# Reading the interface between a minibinder and a Helicobacter toxin-domain protein

An arginine on a loop of the target, a Bacterial toxin 50 domain-containing protein from Helicobacter, meets aromatic, acidic and backbone groups of the starting minibinder all at once. The structures and binding effects here are all predictions, and none of these binders has been made or tested.

Target: MENKYGLKTSNQLNKAGYKGIGSNSNVYWARDSKQIKEIWDDITEGAEILEDRINPKTGERIAMRKLSDGTILRLRKTSRTGGSAIDIGRKKPNNVIHNKAKEDGDW

Starting binder: QLKIGGFTKSELESYLDLFKGDMKGEMKAFLKKQYYMSDEDADDFYDYAYDKAEKLEKALKKNDDEKIMAVLDASPALGDFFDYIAAQQ

Modelled complex:
Amino acid sequence: MENKYGLKTSNQLNKAGYKGIGSNSNVYWARDSKQIKEIWDDITEGAEILEDRINPKTGERIAMRKLSDGTILRLRKTSRTGGSAIDIGRKKPNNVIHNKAKEDGDW
Amino acid sequence: QLKIGGFTKSELESYLDLFKGDMKGEMKAFLKKQYYMSDEDADDFYDYAYDKAEKLEKALKKNDDEKIMAVLDASPALGDFFDYIAAQQ
């Protein structure tokens, strides 16, 4: 999934010399919030729509989808460290796609 | 006081202390409801989240803001759970 979009992990970027990004192997970086939404629309095509969840602090609605293999996907307009994100529950740990622009979602 | 991921370092220390107590049942219920996890997946995820909580504790002791952010980037559920237990107080 992540390979389709050419995304790099924090670990890969850190090894390439990018500082301040950490070394997590489960955190991927899209370019901006537009790409977050593009990836979301693509990976959730035909997915089961689950009831939205609510961010317990901000009240933000979080879109939820379930893939045919049982993967749970979450689309967030904001994240604790800035910008929109996608949570991917395919394996443990969950993969997370943040965006480098730290841009919140406008959807 | 400066915040990281919506928390002060003092808040993170307090929530870590609570979490590392007896919070498995509470976190599993949160994961099942908020993340649509099965009981088995929530159990496995709790073990992973506990490992991340220990990494967060180490980063706090070293006053390493970049590592604190990195844990919060990698485990949004841990931060969301801290918000959840804060609302219970």

That arginine is the target's R80. Each mutant replaces binder residues in the baseline, the best design so far.

## D22G, F45N, Y48W

What follows from a loop glycine and two replacements in helix 3?

Result: The mutant outperforms in silico and becomes the baseline. Binder W48 keeps the tyrosine's contact with target P93 and also reaches N26, plausibly thanks to its broader ring. Binder N45 only grazes target N94, where phenylalanine rested, and position 22 stays out of contact.

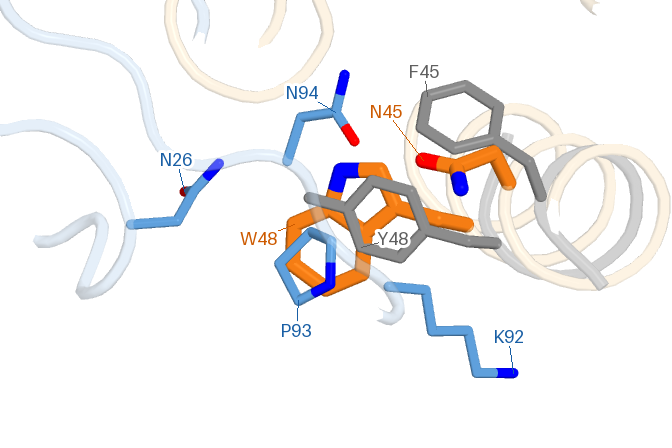
Y48->W and F45->N near target N26, P93 and N94, with old side chains gray, new ones orange and target residues blue. Throughout, dashed lines are the polar contacts of just the one model drawn; the text follows the consensus of the predictions, so the two can differ.

## Y36->W, A74->N

How do a larger loop aromatic and an amide in helix 4 fare?

Result: The mutant underperforms badly in silico, with no reliable binding pose. Binder Y36 lies against target L50, R53, M64 and I72, hydrogen-bonding to R53 and the E51 backbone. Tryptophan may not fit there, though asparagine could equally crowd target N24 and N26.

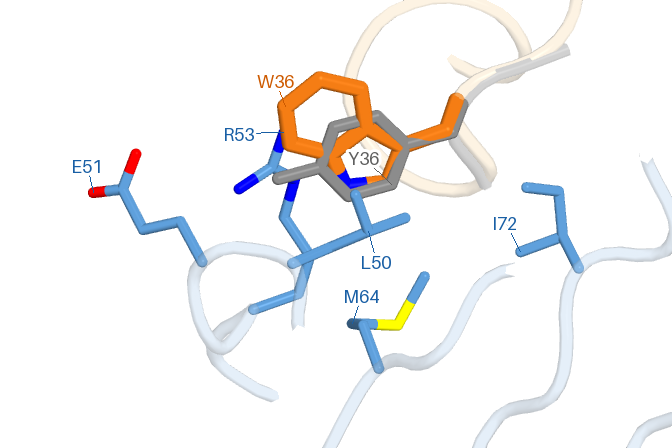
Y36->W among target L50, E51, R53, M64 and I72.

## N45->F, W48->Y

What if helix 3 regains its original aromatics?

Result: The modelled interface deteriorates sharply. Binder F45 recovers contact with target N94, while Y48 hydrogen-bonds to target N26 and meets K92 and P93, so the contacts offer little explanation. Since binder G22 remains, the earlier gain seems to depend on N45, W48 or both.

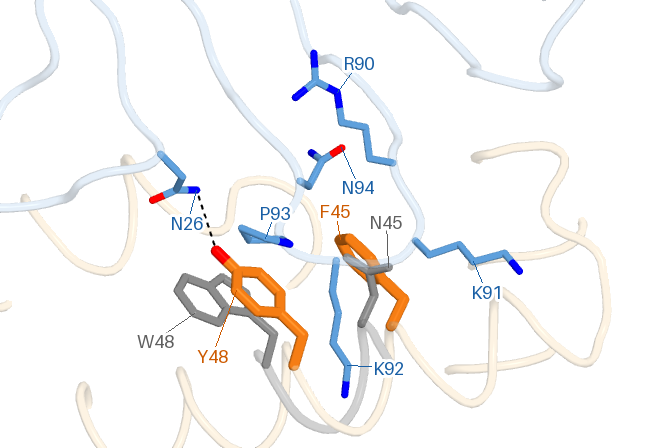
W48->Y and N45->F near target N26, K92, P93 and N94.

## D43->E, K52->Q

Does it matter if helix 3 lengthens an acid and loses a lysine?

Result: The pair is expected to enhance affinity and joins the baseline. Binder position 43 makes no lasting contact either way, Q52 newly brushes target N24, and binder N45 gains a hydrogen bond to the target's N94 backbone. Shedding positive charge may suit this basic site.

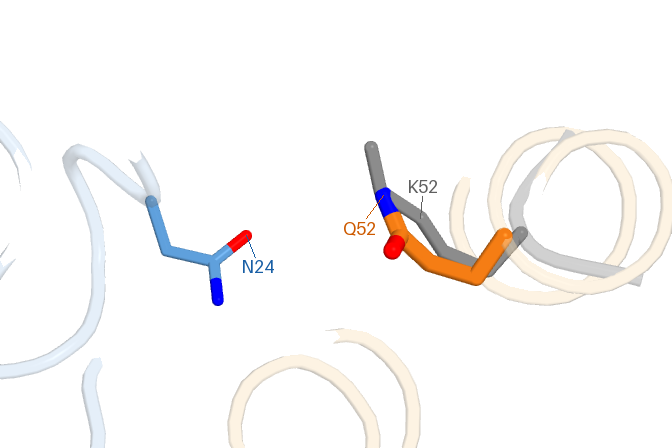
K52->Q beside target N24.

## D44->L, A74->V

What do branched hydrophobic residues do in helices 3 and 4?

Result: They are expected to reduce affinity greatly. Binder L44 gives up the aspartate's contact with target K92 and only skims K91. Binder V74 adds contact with target V27 but loses alanine's backbone hydrogen bond to N26, perhaps because its bulk displaces the helix.

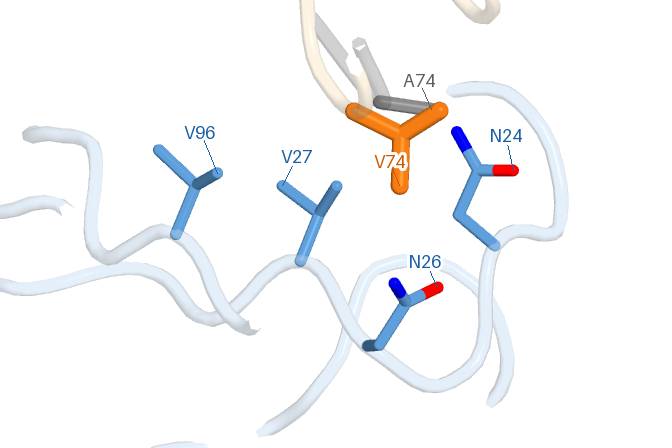
A74->V near target N24, N26 and V27.

## K9->R, D44->S

And arginine in helix 1 with serine in helix 3?

Result: The modelled interface holds about level, and the baseline stays. Binder position 9 remains out of contact. Binder S44 still meets target K92 and hydrogen-bonds to the K91 backbone, which may offset the missing charge.

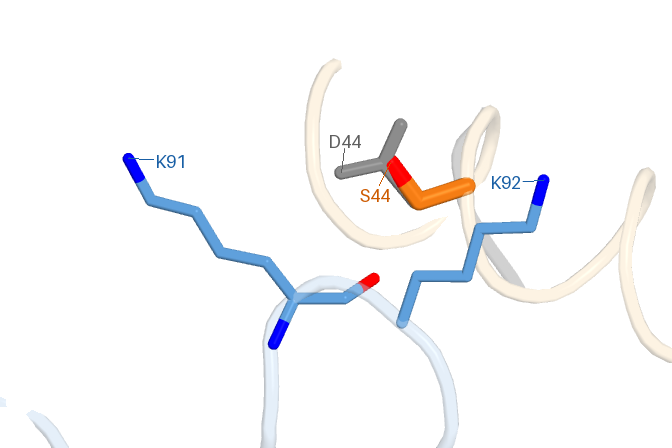
D44->S beside target K91 and K92.

## N45->D, A70->E

What comes of adding acids to helices 3 and 4?

Result: This mutant underperforms in silico. Binder D45 hydrogen-bonds to target N94, but no longer to its backbone. Binder E70 keeps the backbone bond to target N24 and reaches G22, while binder E66 loses target G20. The neighboring glutamates may repel each other.

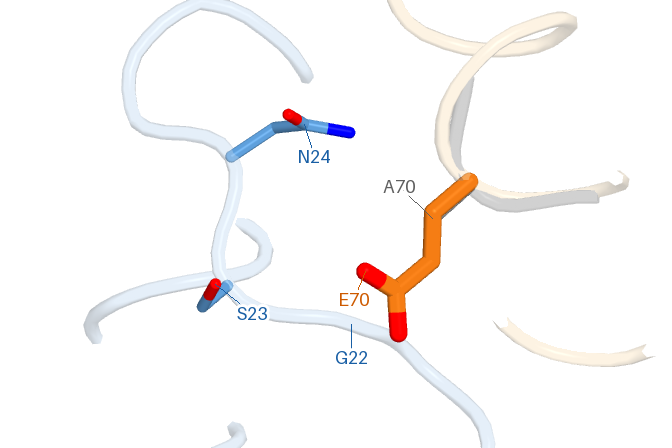
A70->E near target G22, S23 and N24.

## L2->Y, S75->A

How much do these two loop replacements matter?

Result: Predicted affinity is essentially unchanged, so neither is kept. Neither position holds a steady contact with the target, before or after, and small shifts elsewhere appear to balance out.

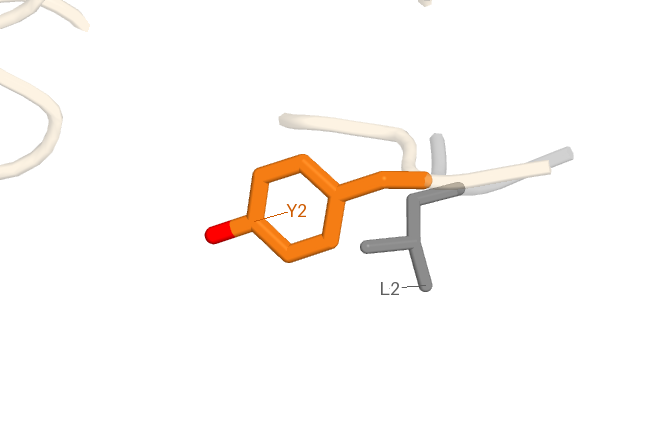
L2->Y, with no target residue close enough to draw.

## Y35->K, Q52->L

What happens with lysine in helix 2 and leucine in helix 3?

Result: The modelled interface deteriorates severely. Binder Y35 rests against target R74, whereas K35 brings a positive charge near that arginine and probably repels it. Binder Q34 loses its hydrogen bond to the target's I54 backbone, and L52 drops the faint contact with target N24.

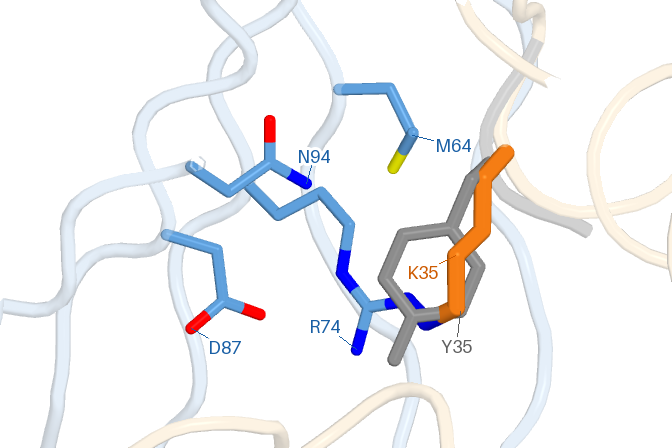
Y35->K near target M64, R74 and D87.

## D73->H, D83->W

How do rings compare with aspartates in helices 4 and 5?

Result: A large reduction in affinity is expected. Binder H73 keeps the hydrogen bond to target T81 and adds contact with W29. Binder W83 spreads over target N55, K57 and R80 but forfeits the salt bridge to R80. Extra surface apparently cannot repay the lost charges.

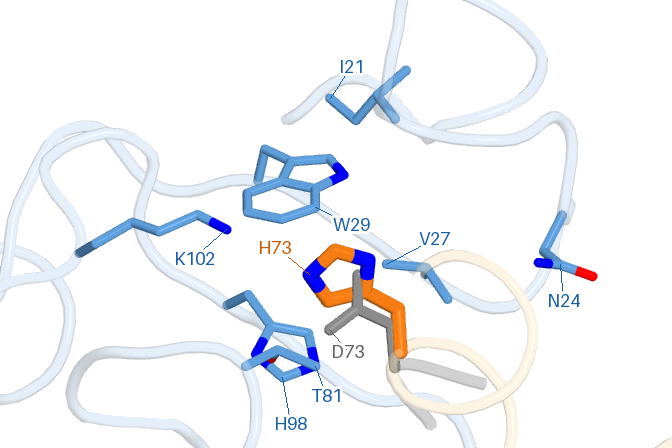
D73->H among target V27, W29, T81 and H98.

## Q52->K, S75->A

What if lysine returns to helix 3 alongside a loop alanine?

Result: The mutant underperforms in silico. Binder K52 brushes target N24 as glutamine does, A75 makes no contact, and binder N45 loses its bond to the target's N94 backbone. S75->A is tolerated alongside L2->Y, so suspicion falls on the lysine.

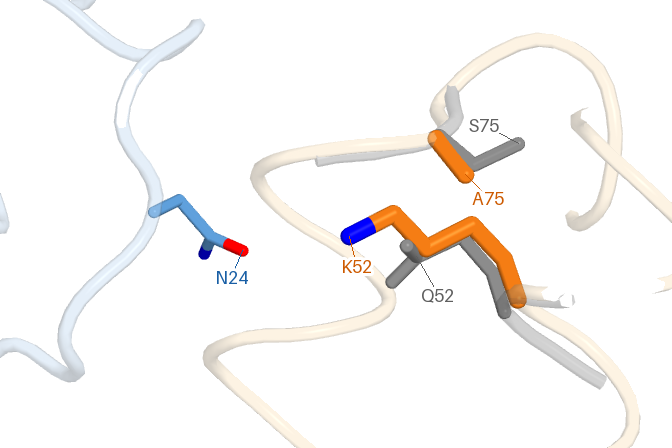
Q52->K and S75->A, with target N24.

## G25->N, D44->S, A77->P

What is the effect of replacements across helices 2, 3 and 5?

Result: The modelled interface deteriorates. Binder S44 keeps only a faint contact with target K92, and positions 25 and 77 touch the target in neither form. Serine is tolerated alongside K9->R, so the cause may lie elsewhere, perhaps in proline straining helix 5.

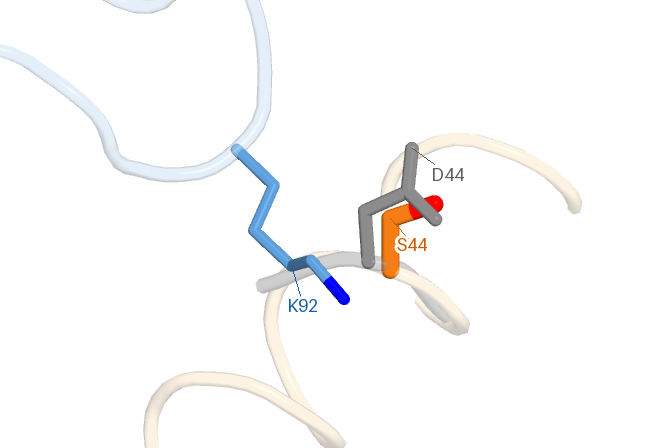
D44->S beside target K92.

## D80->S, Y84->F

How does helix 5 respond to losing an acid and a phenolic hydroxyl?

Result: The replacements are expected to reduce affinity. Binder D80 forms salt bridges with target R74 and R80, while serine merely grazes R80. Binder F84 also loses the tyrosine's light contact with target P56, but the missing charge seems the likelier cost.

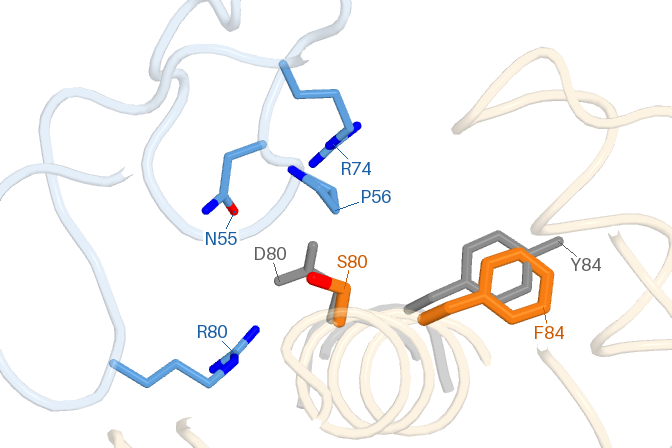
D80->S and Y84->F near target P56, R74 and R80.

## Y35->N, D80->F

What if helix 2 loses an aromatic and helix 5 gains one?

Result: In silico, the mutant underperforms. Binder N35 trades ring contact with target R74 for a hydrogen bond. Binder F80 lies against target R74 and R76 without the aspartate's salt bridges, again suggesting that this basic patch prefers an acid.

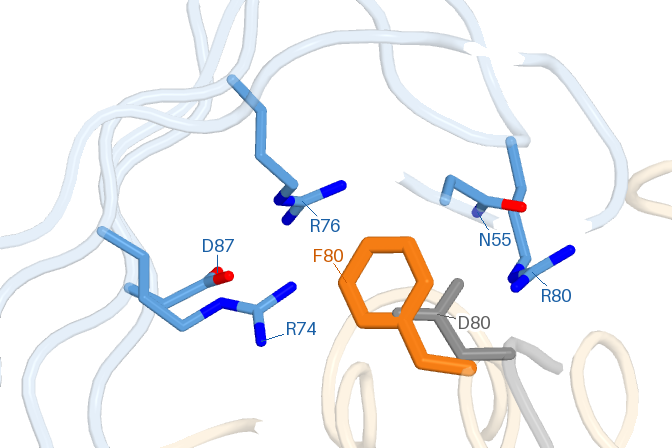
D80->F near target R74, R76 and R80.

## Y35->N, A74->R

How does that asparagine fare with arginine in helix 4?

Result: The modelled interface deteriorates markedly. Binder N35 touches and hydrogen-bonds to target R74. The binder's new arginine adds a hydrogen bond to target N24, but binder W48 loses target N26. Like asparagine and valine, it may be too large for position 74.

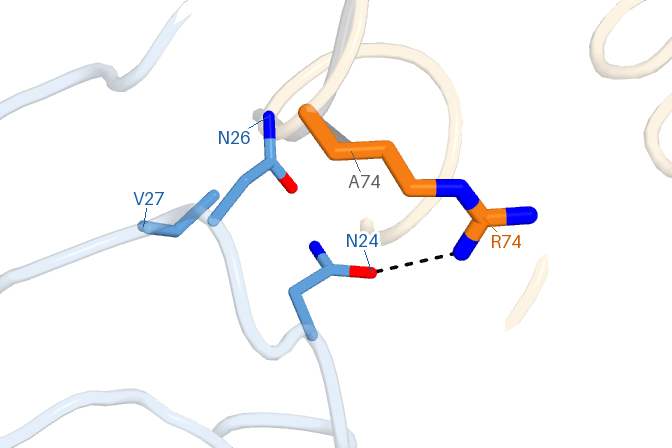
Binder A74->R near target N24, N26 and V27.

## D44->S, A70->K

What about serine in helix 3 with lysine in helix 4?

Result: The mutant underperforms by a wide margin in silico. Binder S44 shifts from target K92 to K91. Binder K70 stretches along target G20, I21 and G22, and binder E66 loses its hold on G20. Charge may be unwelcome on this nonpolar stretch.

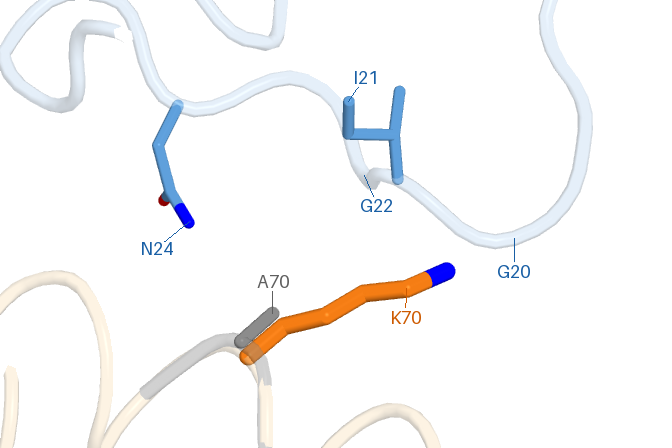
A70->K along target G20, I21, G22 and N24.

## N45->E, A70->I

What do glutamate in helix 3 and isoleucine in helix 4 bring?

Result: The modelled interface improves, and both enter the baseline. Binder E45 keeps the hydrogen bond to the target's N94 backbone and also rests against that residue. Binder I70 gives up the backbone bond to target N24 but covers I21 and G22, a plausible hydrophobic match. Either replacement could drive the gain.

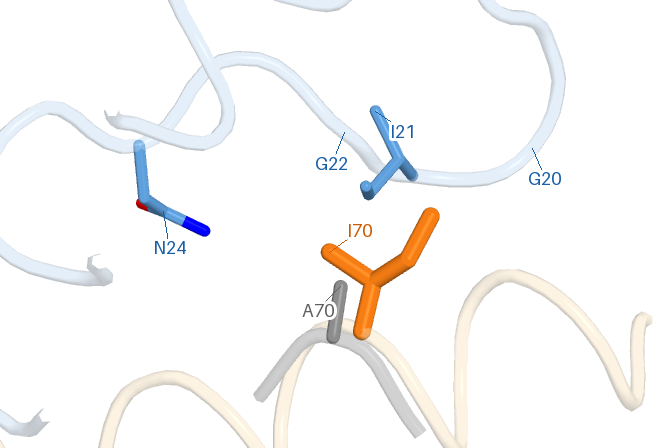
A70->I near target G20, I21, G22 and N24.

## What this target wants

The best design carries D22->G, D43->E, F45->E, Y48->W, K52->Q and A70->I. It far outperforms the start in silico, with a confidently predicted interface.

Final binder: QLKIGGFTKSELESYLDLFKGGMKGEMKAFLKKQYYMSDEDAEDEYDWAYDQAEKLEKALKKNDDEKIMIVLDASPALGDFFDYIAAQQ

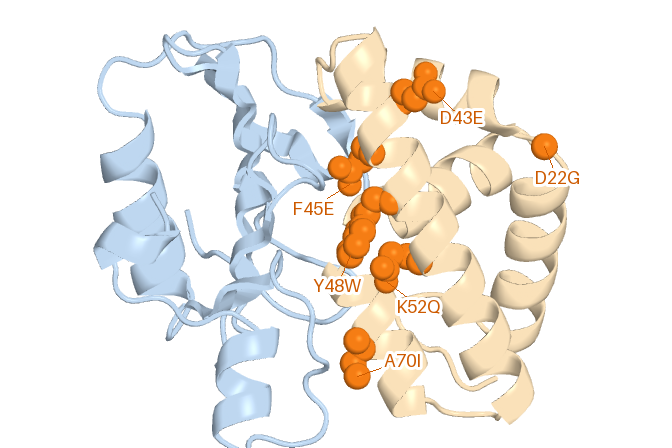
The final complex, with the target pale blue, the binder pale orange and the replaced side chains as orange spheres.

Replacements always come in groups here, so preferences at single positions are inferences. The predictions favor acids facing the target's basic residues: binder D80 against target R74 and R80, and binder D83 against target R80. Binder D73 suits target T81 and H98, while binder D44 pairs with target K92 but can tolerate serine.

They also favor well-placed rings: binder Y35 on target R74, Y36 against target L50, R53, M64 and I72, and W48 across target N26 and P93. Binder position 45 does well with a glutamate reaching the target's N94 backbone, position 70 with isoleucine over target I21, and position 74 with a small alanine.

The predictions argue against lysine at binder positions 35 and 52, either charge at 70, extra bulk at 36 or 74, and neutral replacements for the acids of helix 5.